The starting design is a nanobody set against a largely helical site on a Chloroflexota protein annotated as containing a mycothiol-dependent maleylpyruvate isomerase metal-binding domain. All structures and binding effects here come from computation, not experiment.

Target: MLPPFCGKRLNHARPRRPDDDWCTAGVCGYWSVREIVAHLASFEYALVDALGVARGSPVGPHLADLLRDGQAYNDAQVRARLGLSPAEALAEYQAVHAQTMELAAALPASLFYNTGFLLAYGSEYDLEDFIAYTFYGHKREHAAQIMVFRDAIRR

Starting nanobody: QVQLVEYGGGSVQAGGYLRLSCVASGSVSSIFSTGWYRQAPGKERELVASILSSGILIYADSVKGRFTISRDNAKNTVYLQMNSLKPEDTAVYYCAATLRRRLWMNYWGQGTQVTVSS

Predicted structure:
């Protein structure tokens, strides 16, 4: 389970390094900043799949897994990235985010507003709705969790 | 915010049947999916069956043909009819719901025990 509550900083001391701050658990549930970034990267892959569906492609594997069981998707995707350094996790997020921005910019504007583009999601919802709910709001929530953590460790 | 309460667990002999109910309250119009999961001792929690708001049904292979998921929207209730029960179906059964605006999170009930004796 990945509850929305993020715990207090761990104050247990050895000399701090920038990577230590990224690997400190408890920023969101038991996740560290690195794990939050890994999680967000996995959602960018699901957005690649959603942009494909809007263009008429079949539902890709990231989006299919997310729709089937989003919490299991989170756990599996973060677990798959536990071997990444903070720099590697950030680089992956940045690369897939650049891909989603390119795909979105290339998508004809009308395709954002086709209701029922993803039937499993609901016949009255379009791609713009899906992006706003699943990606924009989602990223703002995690950015706030990271900022609370940063403020706490400056003490 | 969605609250889920499970009903209908209990003990039965192999070959018997049970019907579980999951009653949802709160922001029920926001539900994207409601499903049943189970966890046997020493095993990981697994999806049993799910019903999406679109009407799409998902079943684990181990329960196809024996279990049926259904929904009564007027009662905000999702049912799991479990027929031809086997000892390996023994587990705690959990109801879970996912909201359309938070696909990355599940809301969980507290669980109900199902025990199938030989």
């Amino acid at each position: 389970m990945l509850p929305p509550f993020c715990g207090k900083r761990l104050n247990h001391a050895r000399p701090r390094r920038p990577d230590d701050d990224w690997c400190t658990a408890g920023v969101c549930g038991y996740w560290s900043v690195r794990e939050i970034v890994a999680h967000l990267a996995s959602f960018e892959y699901a957005l690649v799949d959603a942009l494909g569906v809007a263009r008429g492609s079949p539902v890709g594997p990231h989006l299919a897994d997310l729709l089937r069981d989003g919490q299991a998707y989170n756990d599996a995707q973060v677990r798959a990235r536990l071997g990444l350094s903070p720099a590697e996790a950030l680089a992956e997020y940045q690369a897939v985010h650049a891909q989603t921005m390119e795909l979105a910019a290339a998508l004809p504007a009308s395709l954002f507003y086709n209701t029922g583009f993803l039937l499993a999601y609901g016949s009255e919802y379009d791609l713009e709705d899906f992006i706003a709910y699943t990606f924009y709001g989602h990223k703002r929530e995690h950015a706030a969790q990271i900022m609370v953590f940063r403020d706490a460790i400056r003490r | 915010q969605v609250q889920l309460v499970e009903y209908g667990g209990g003990s039965v002999q192999a070959g018997g049947y049970l019907r579980l109910s999951c009653v949802a309250s709160g922001s029920v119009s926001s539900i994207f999916s409601t499903g049943w999961y189970r966890q046997a001792p020493g095993k990981e929690r697994e999806l049993v069956a799910s019903i999406l708001s679109s009407g799409i049904l998902i079943y684990a292979d181990s329960v196809k043909g024996r279990f049926t998921i259904s929904r009564d929207n007027a009662k905000n209730t999702v049912y799991l009819q479990m027929n031809s029960l086997k000892p390996e179906d023994t587990a705690v059964y959990y109801c879970a719901a996912t909201l359309r605006r938070r696909l990355w999170m599940n809301y969980w009930g507290q669980g109900t025990q199902v025990t199938v004796s030989s």

Numbering is sequential along each chain, with no antibody scheme. The binder's CDR3 lies along the target's Tyr121, Tyr133, His138 and Glu141. CDR1 meets Leu67 and Tyr121, CDR2 meets Arg68 and Ala120, and the framework hydrogen-bonds to Asp69 and Gln71. Each candidate is one edit to the binder, compared with the running best.

The first candidate is Ser54→Phe in CDR2, where the serine rests against the target's Ala120. The result is a predicted loss. The ring meets Leu119 instead, while the binder loses Leu47's contact with Arg68 and Asn106's backbone hydrogen bond to Gln71. The extra bulk may nudge the whole binder.

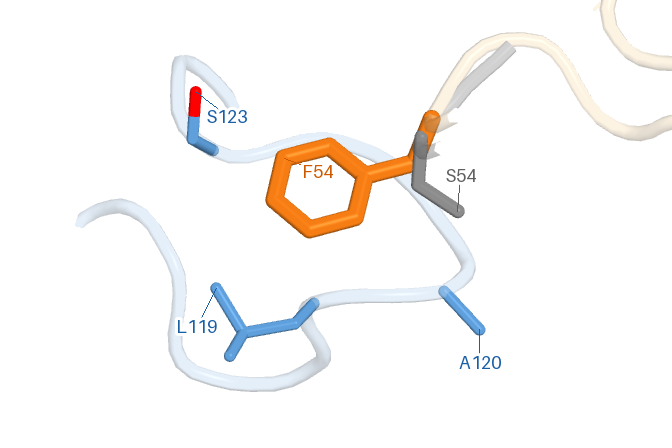
Ser54→Phe near Leu119 and Ala120, with the old side chain gray, the new one orange and target residues blue. These views use one predicted model apiece and draw its polar contacts as dashes; the text goes by what most predictions agree on, which may be fewer bonds.

Phe32→Ile replaces a CDR1 ring that touches the target's Leu67 and Tyr121. This candidate is far less likely to bind, by the model. No reliable binding arrangement emerges, which suggests that a shorter, branched side chain cannot cover this hydrophobic patch.

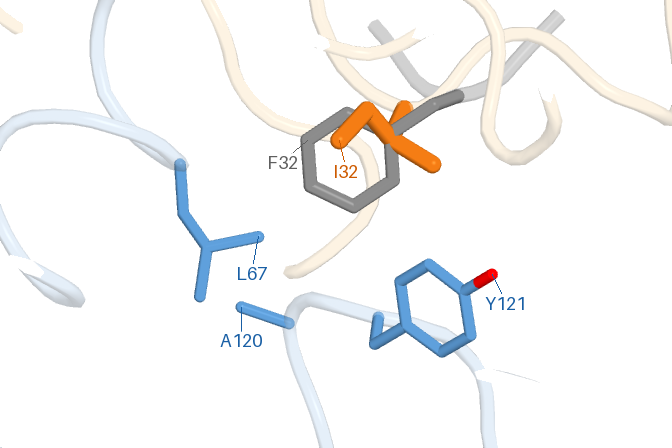
Phe32→Ile with the target's Leu67, Ala120 and Tyr121.

In CDR3, Asn106→His changes a residue that lies against the target's Gln71 and shares a backbone hydrogen bond with it. The prediction is essentially unchanged, and the edit is not kept. Histidine touches Gly70 and Gln71, but both the binder's hydrogen bonds to Gln71 disappear. New contacts, including Trp104 with the target's Glu141, may compensate.

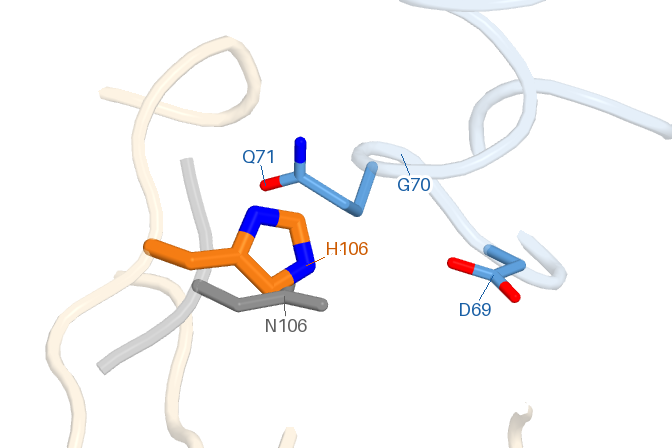
Asn106→His beside the target's Gly70 and Gln71.

Ser54→Gly removes the side chain next to the target's Ala120. The calculation disfavors it. Glycine makes no lasting contact with the target and may also loosen the loop.

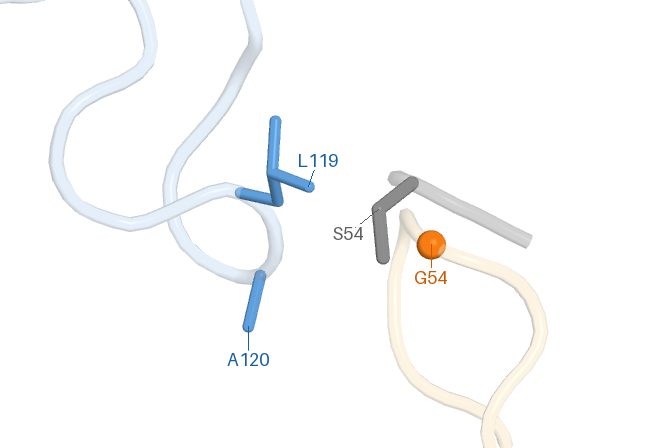
Ser54→Gly near the target's Leu119 and Ala120.

Ser54→Lys puts a long, charged side chain at that same Ala120 contact. It comes out behind in the prediction. Lysine still reaches Ala120, but the same two distant contacts vanish as with phenylalanine. Serine seems to offer some contact without disruptive bulk.

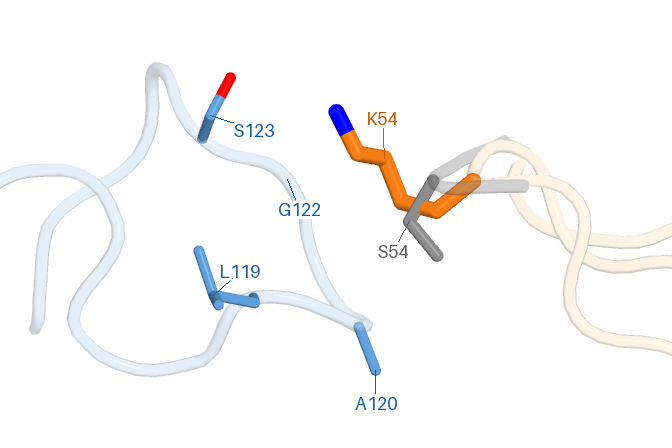
Ser54→Lys with the target's Ala120, Gly122 and Ser123.

Met105→Asp alters a CDR3 residue that only grazes the target's Gln71. It is predicted to improve binding and becomes the running best. The aspartate sits near the target's Glu141, a like charge, so its own contacts do not explain the gain. Elsewhere, salt bridges form from binder Glu44 to target Arg79 and from binder Arg101 to target Asp129. The binder's Leu47 moves from Arg68 to Asp69, and Ser54 and Ile56 leave Ala120. The benefit may come from this reseating.

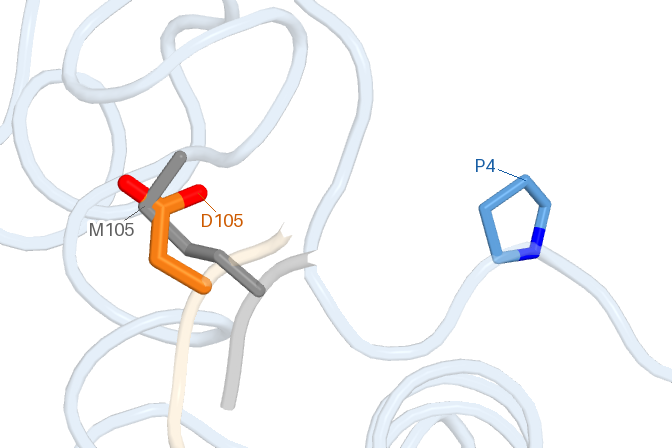
Met105→Asp with the target's Pro4.

Next is Trp104→Val. The CDR3 tryptophan touches the target's Phe43, Tyr133, Thr134, His138 and Glu141, and hydrogen-bonds to Glu141 and, through the backbone, to Asn74. A predicted loss follows. Valine reaches only Phe43, Gly70 and Asn74, and both recent salt bridges disappear. It is probably too small for the pocket, and it has no side-chain hydrogen-bond donor.

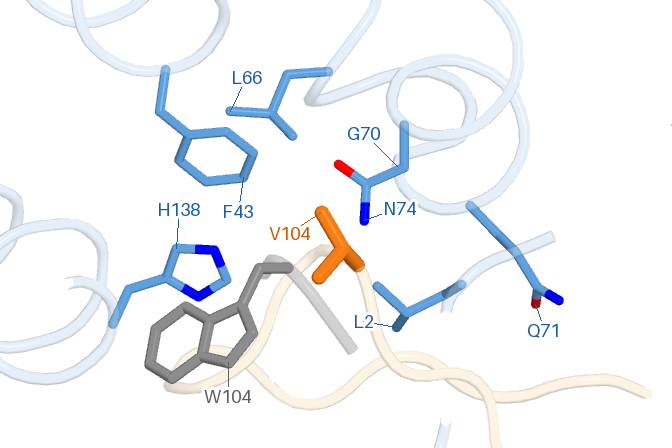
Trp104→Val among the target's Phe43, Gly70, Asn74 and His138.

Asn106→Thr, also on the Asp105 design, replaces a residue hydrogen-bonded to the target's Gln71. The calculation favors it, so it is carried forward. Threonine only brushes Gln71, and no new contact accounts for the gain. Its branched shape might suit the loop's conformation.

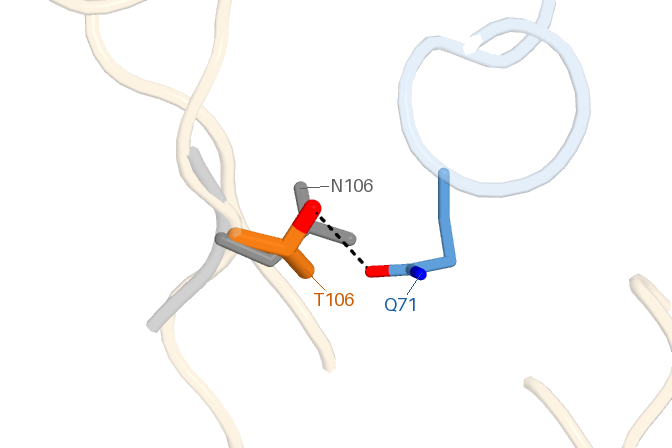
Asn106→Thr beside the target's Gln71.

Leu103→Phe enlarges a CDR3 side chain nestled among the target's Tyr121, Phe130 and Thr134. This comes out far behind in the prediction. The ring keeps Thr134 but trades the two aromatic partners for Leu66 and Leu67, and the binder's Trp104 loses its hydrogen bond to Glu141. Phenylalanine apparently cannot fit where leucine does.

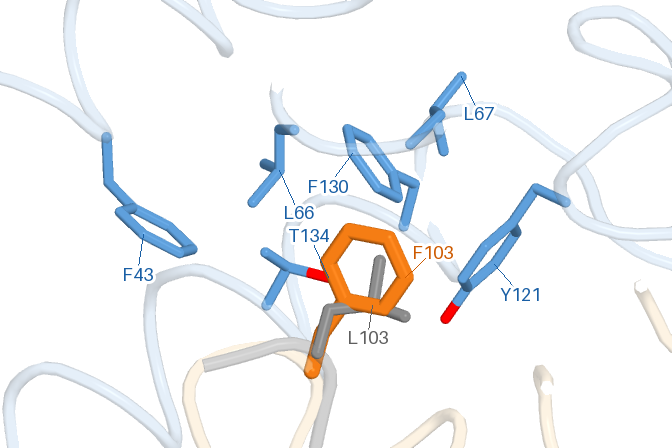
Leu103→Phe with the target's Leu66, Leu67, Tyr121, Phe130 and Thr134.

Thr106→Asp adds a charge at a position in only light contact with the target's Gln71. The predicted loss is large. Aspartate is just as marginal to Gln71, and the binder's Trp104 parts from Tyr133. These changes hardly explain the size of the drop. Since the other residues tried here are neutral, repulsion from the binder's neighboring Asp105 is one possibility.

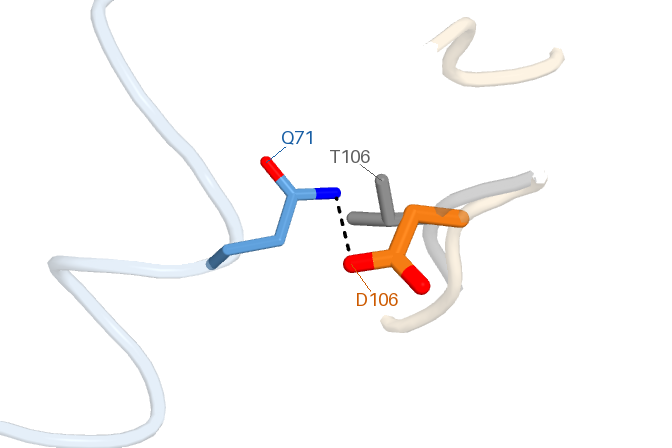
Thr106→Asp beside the target's Gln71.

Trp104→His tests a smaller ring in the pocket formed by the target's Phe43, Tyr133, Thr134, His138 and Glu141. It is predicted to impair binding. Histidine keeps Phe43, His138 and the Glu141 hydrogen bond, but loses Tyr133, Thr134 and the backbone bond to Asn74. As with valine, the pocket is probably underfilled.

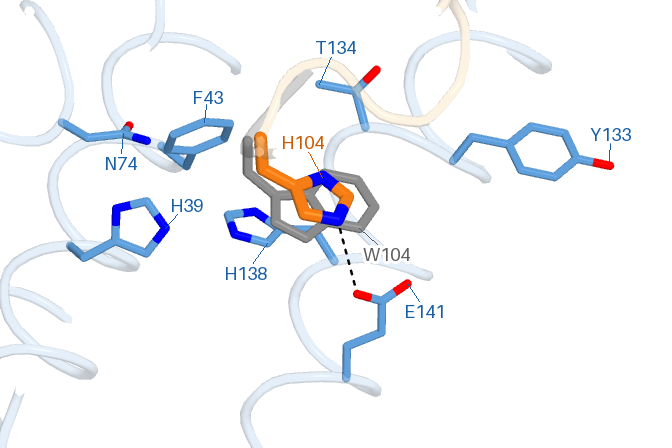
Trp104→His with the target's Phe43, Tyr133, Thr134, His138 and Glu141.

Back in CDR2, Leu52→Phe changes a residue that by now only skims the target's Leu67 and Ala120. The candidate is more likely to bind, by the model, and takes over as the running best. The ring lies against Arg68, and the binder's Arg101 gains a backbone hydrogen bond to Tyr121. An aromatic face is a plausible partner for arginine's long chain and flat, charged tip.

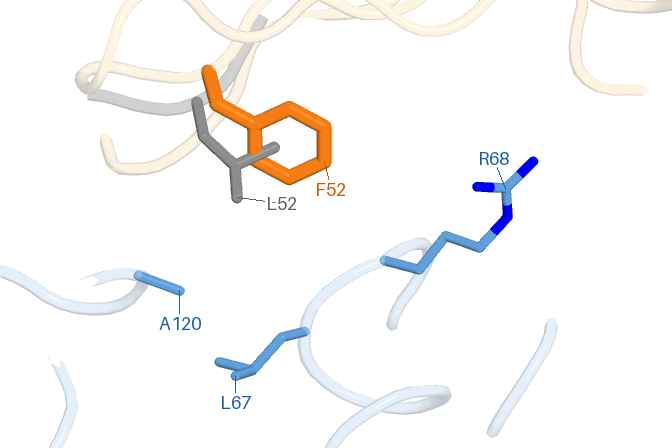
Leu52→Phe with the target's Leu67, Arg68 and Ala120.

Leu103→Val shortens the side chain held by the target's Tyr121, Phe130 and Thr134. The calculation strongly disfavors it. Valine touches only Leu66, while the binder's Arg101 loses its bonds to Asp129 and Tyr121, and Trp104 its hydrogen bond to Glu141. Leucine's reach appears to position its neighbors too.

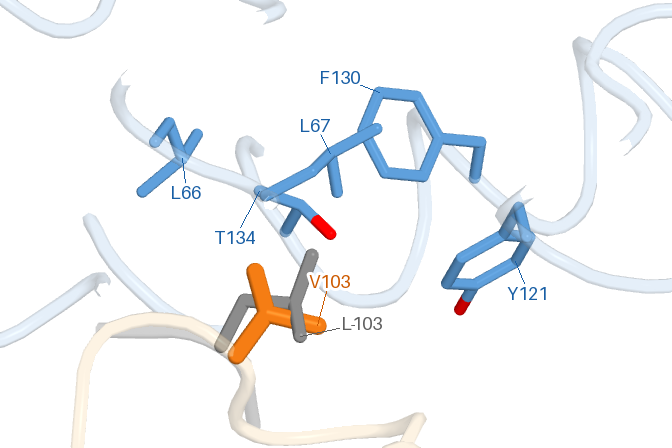
Leu103→Val with the target's Leu66, Tyr121, Phe130 and Thr134.

Leu103→Ser offers those same three target residues a small, polar partner. It is predicted to impair binding severely. The model finds no convincing placement for the binder, probably because serine has neither the size nor the hydrophobicity for this hollow.

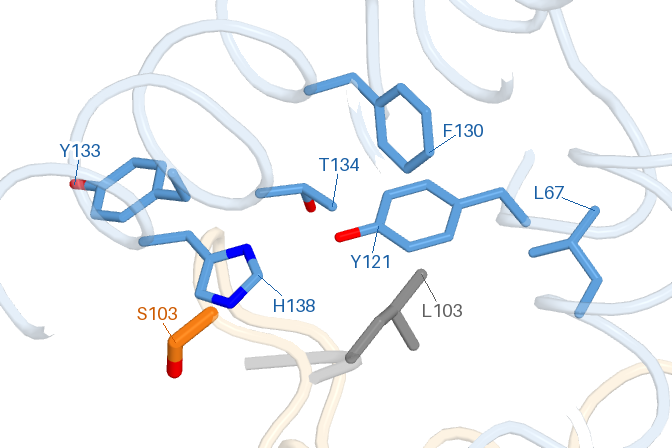
Leu103→Ser, laid onto the earlier design's pose, with the target's Tyr121, Phe130 and Thr134.

Arg101→Lys keeps the charge of a CDR3 residue that pairs with the target's Asp129, leans on Tyr133 and makes a backbone hydrogen bond to Tyr121. The edit comes out behind in the prediction. Lysine retains only Tyr133, which the binder's Trp104 no longer touches. Arginine's longer reach and broader tip likely matter for the salt bridge.

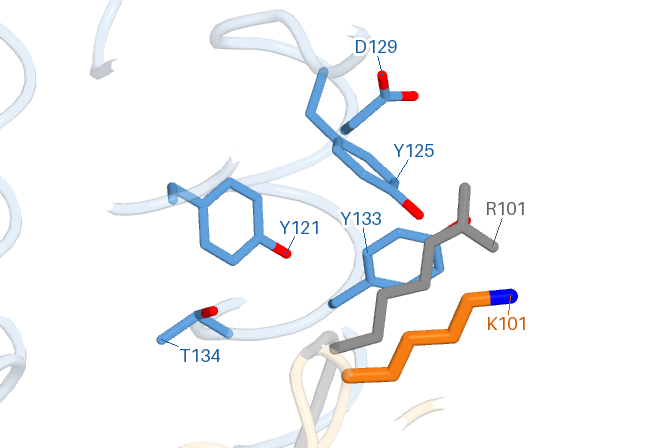
Arg101→Lys with the target's Tyr121, Asp129 and Tyr133.

The overall best design carries Leu52→Phe, Met105→Asp and Asn106→Thr. It comes out far ahead of the start in the prediction, with a confidently modelled interface.

Final nanobody: QVQLVEYGGGSVQAGGYLRLSCVASGSVSSIFSTGWYRQAPGKERELVASIFSSGILIYADSVKGRFTISRDNAKNTVYLQMNSLKPEDTAVYYCAATLRRRLWDTYWGQGTQVTVSS

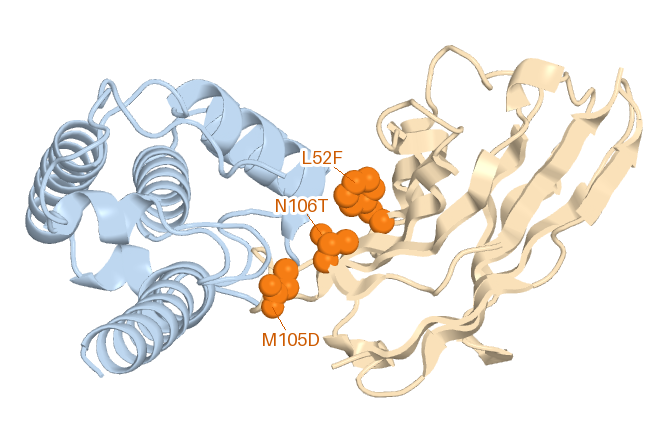
The final complex, with the target pale blue, the binder pale orange and side chains that differ from the start as orange spheres.

For this target, the predictions favor a binder with three well-fitted hydrophobic anchors: Phe32 over the target's Leu67 and Tyr121, Leu103 among Tyr121, Phe130 and Thr134, and Trp104 spanning Phe43 to His138 while hydrogen-bonding to Glu141. Around these, they favor Arg101 facing the target's Asp129 and an aromatic ring at position 52 against Arg68. The binder's Tyr37, Ile58, Arg100 and Arg102 also make contacts in both the starting and final models, but are untested.

At the edges of the interface, the predictions prefer Ser54, Asp105 and Thr106, for reasons their direct contacts leave unclear. They argue against shrinking the anchors, enlarging or adding polarity at position 103, swapping Arg101 for lysine, putting bulk or glycine at position 54, and placing an acid at position 106.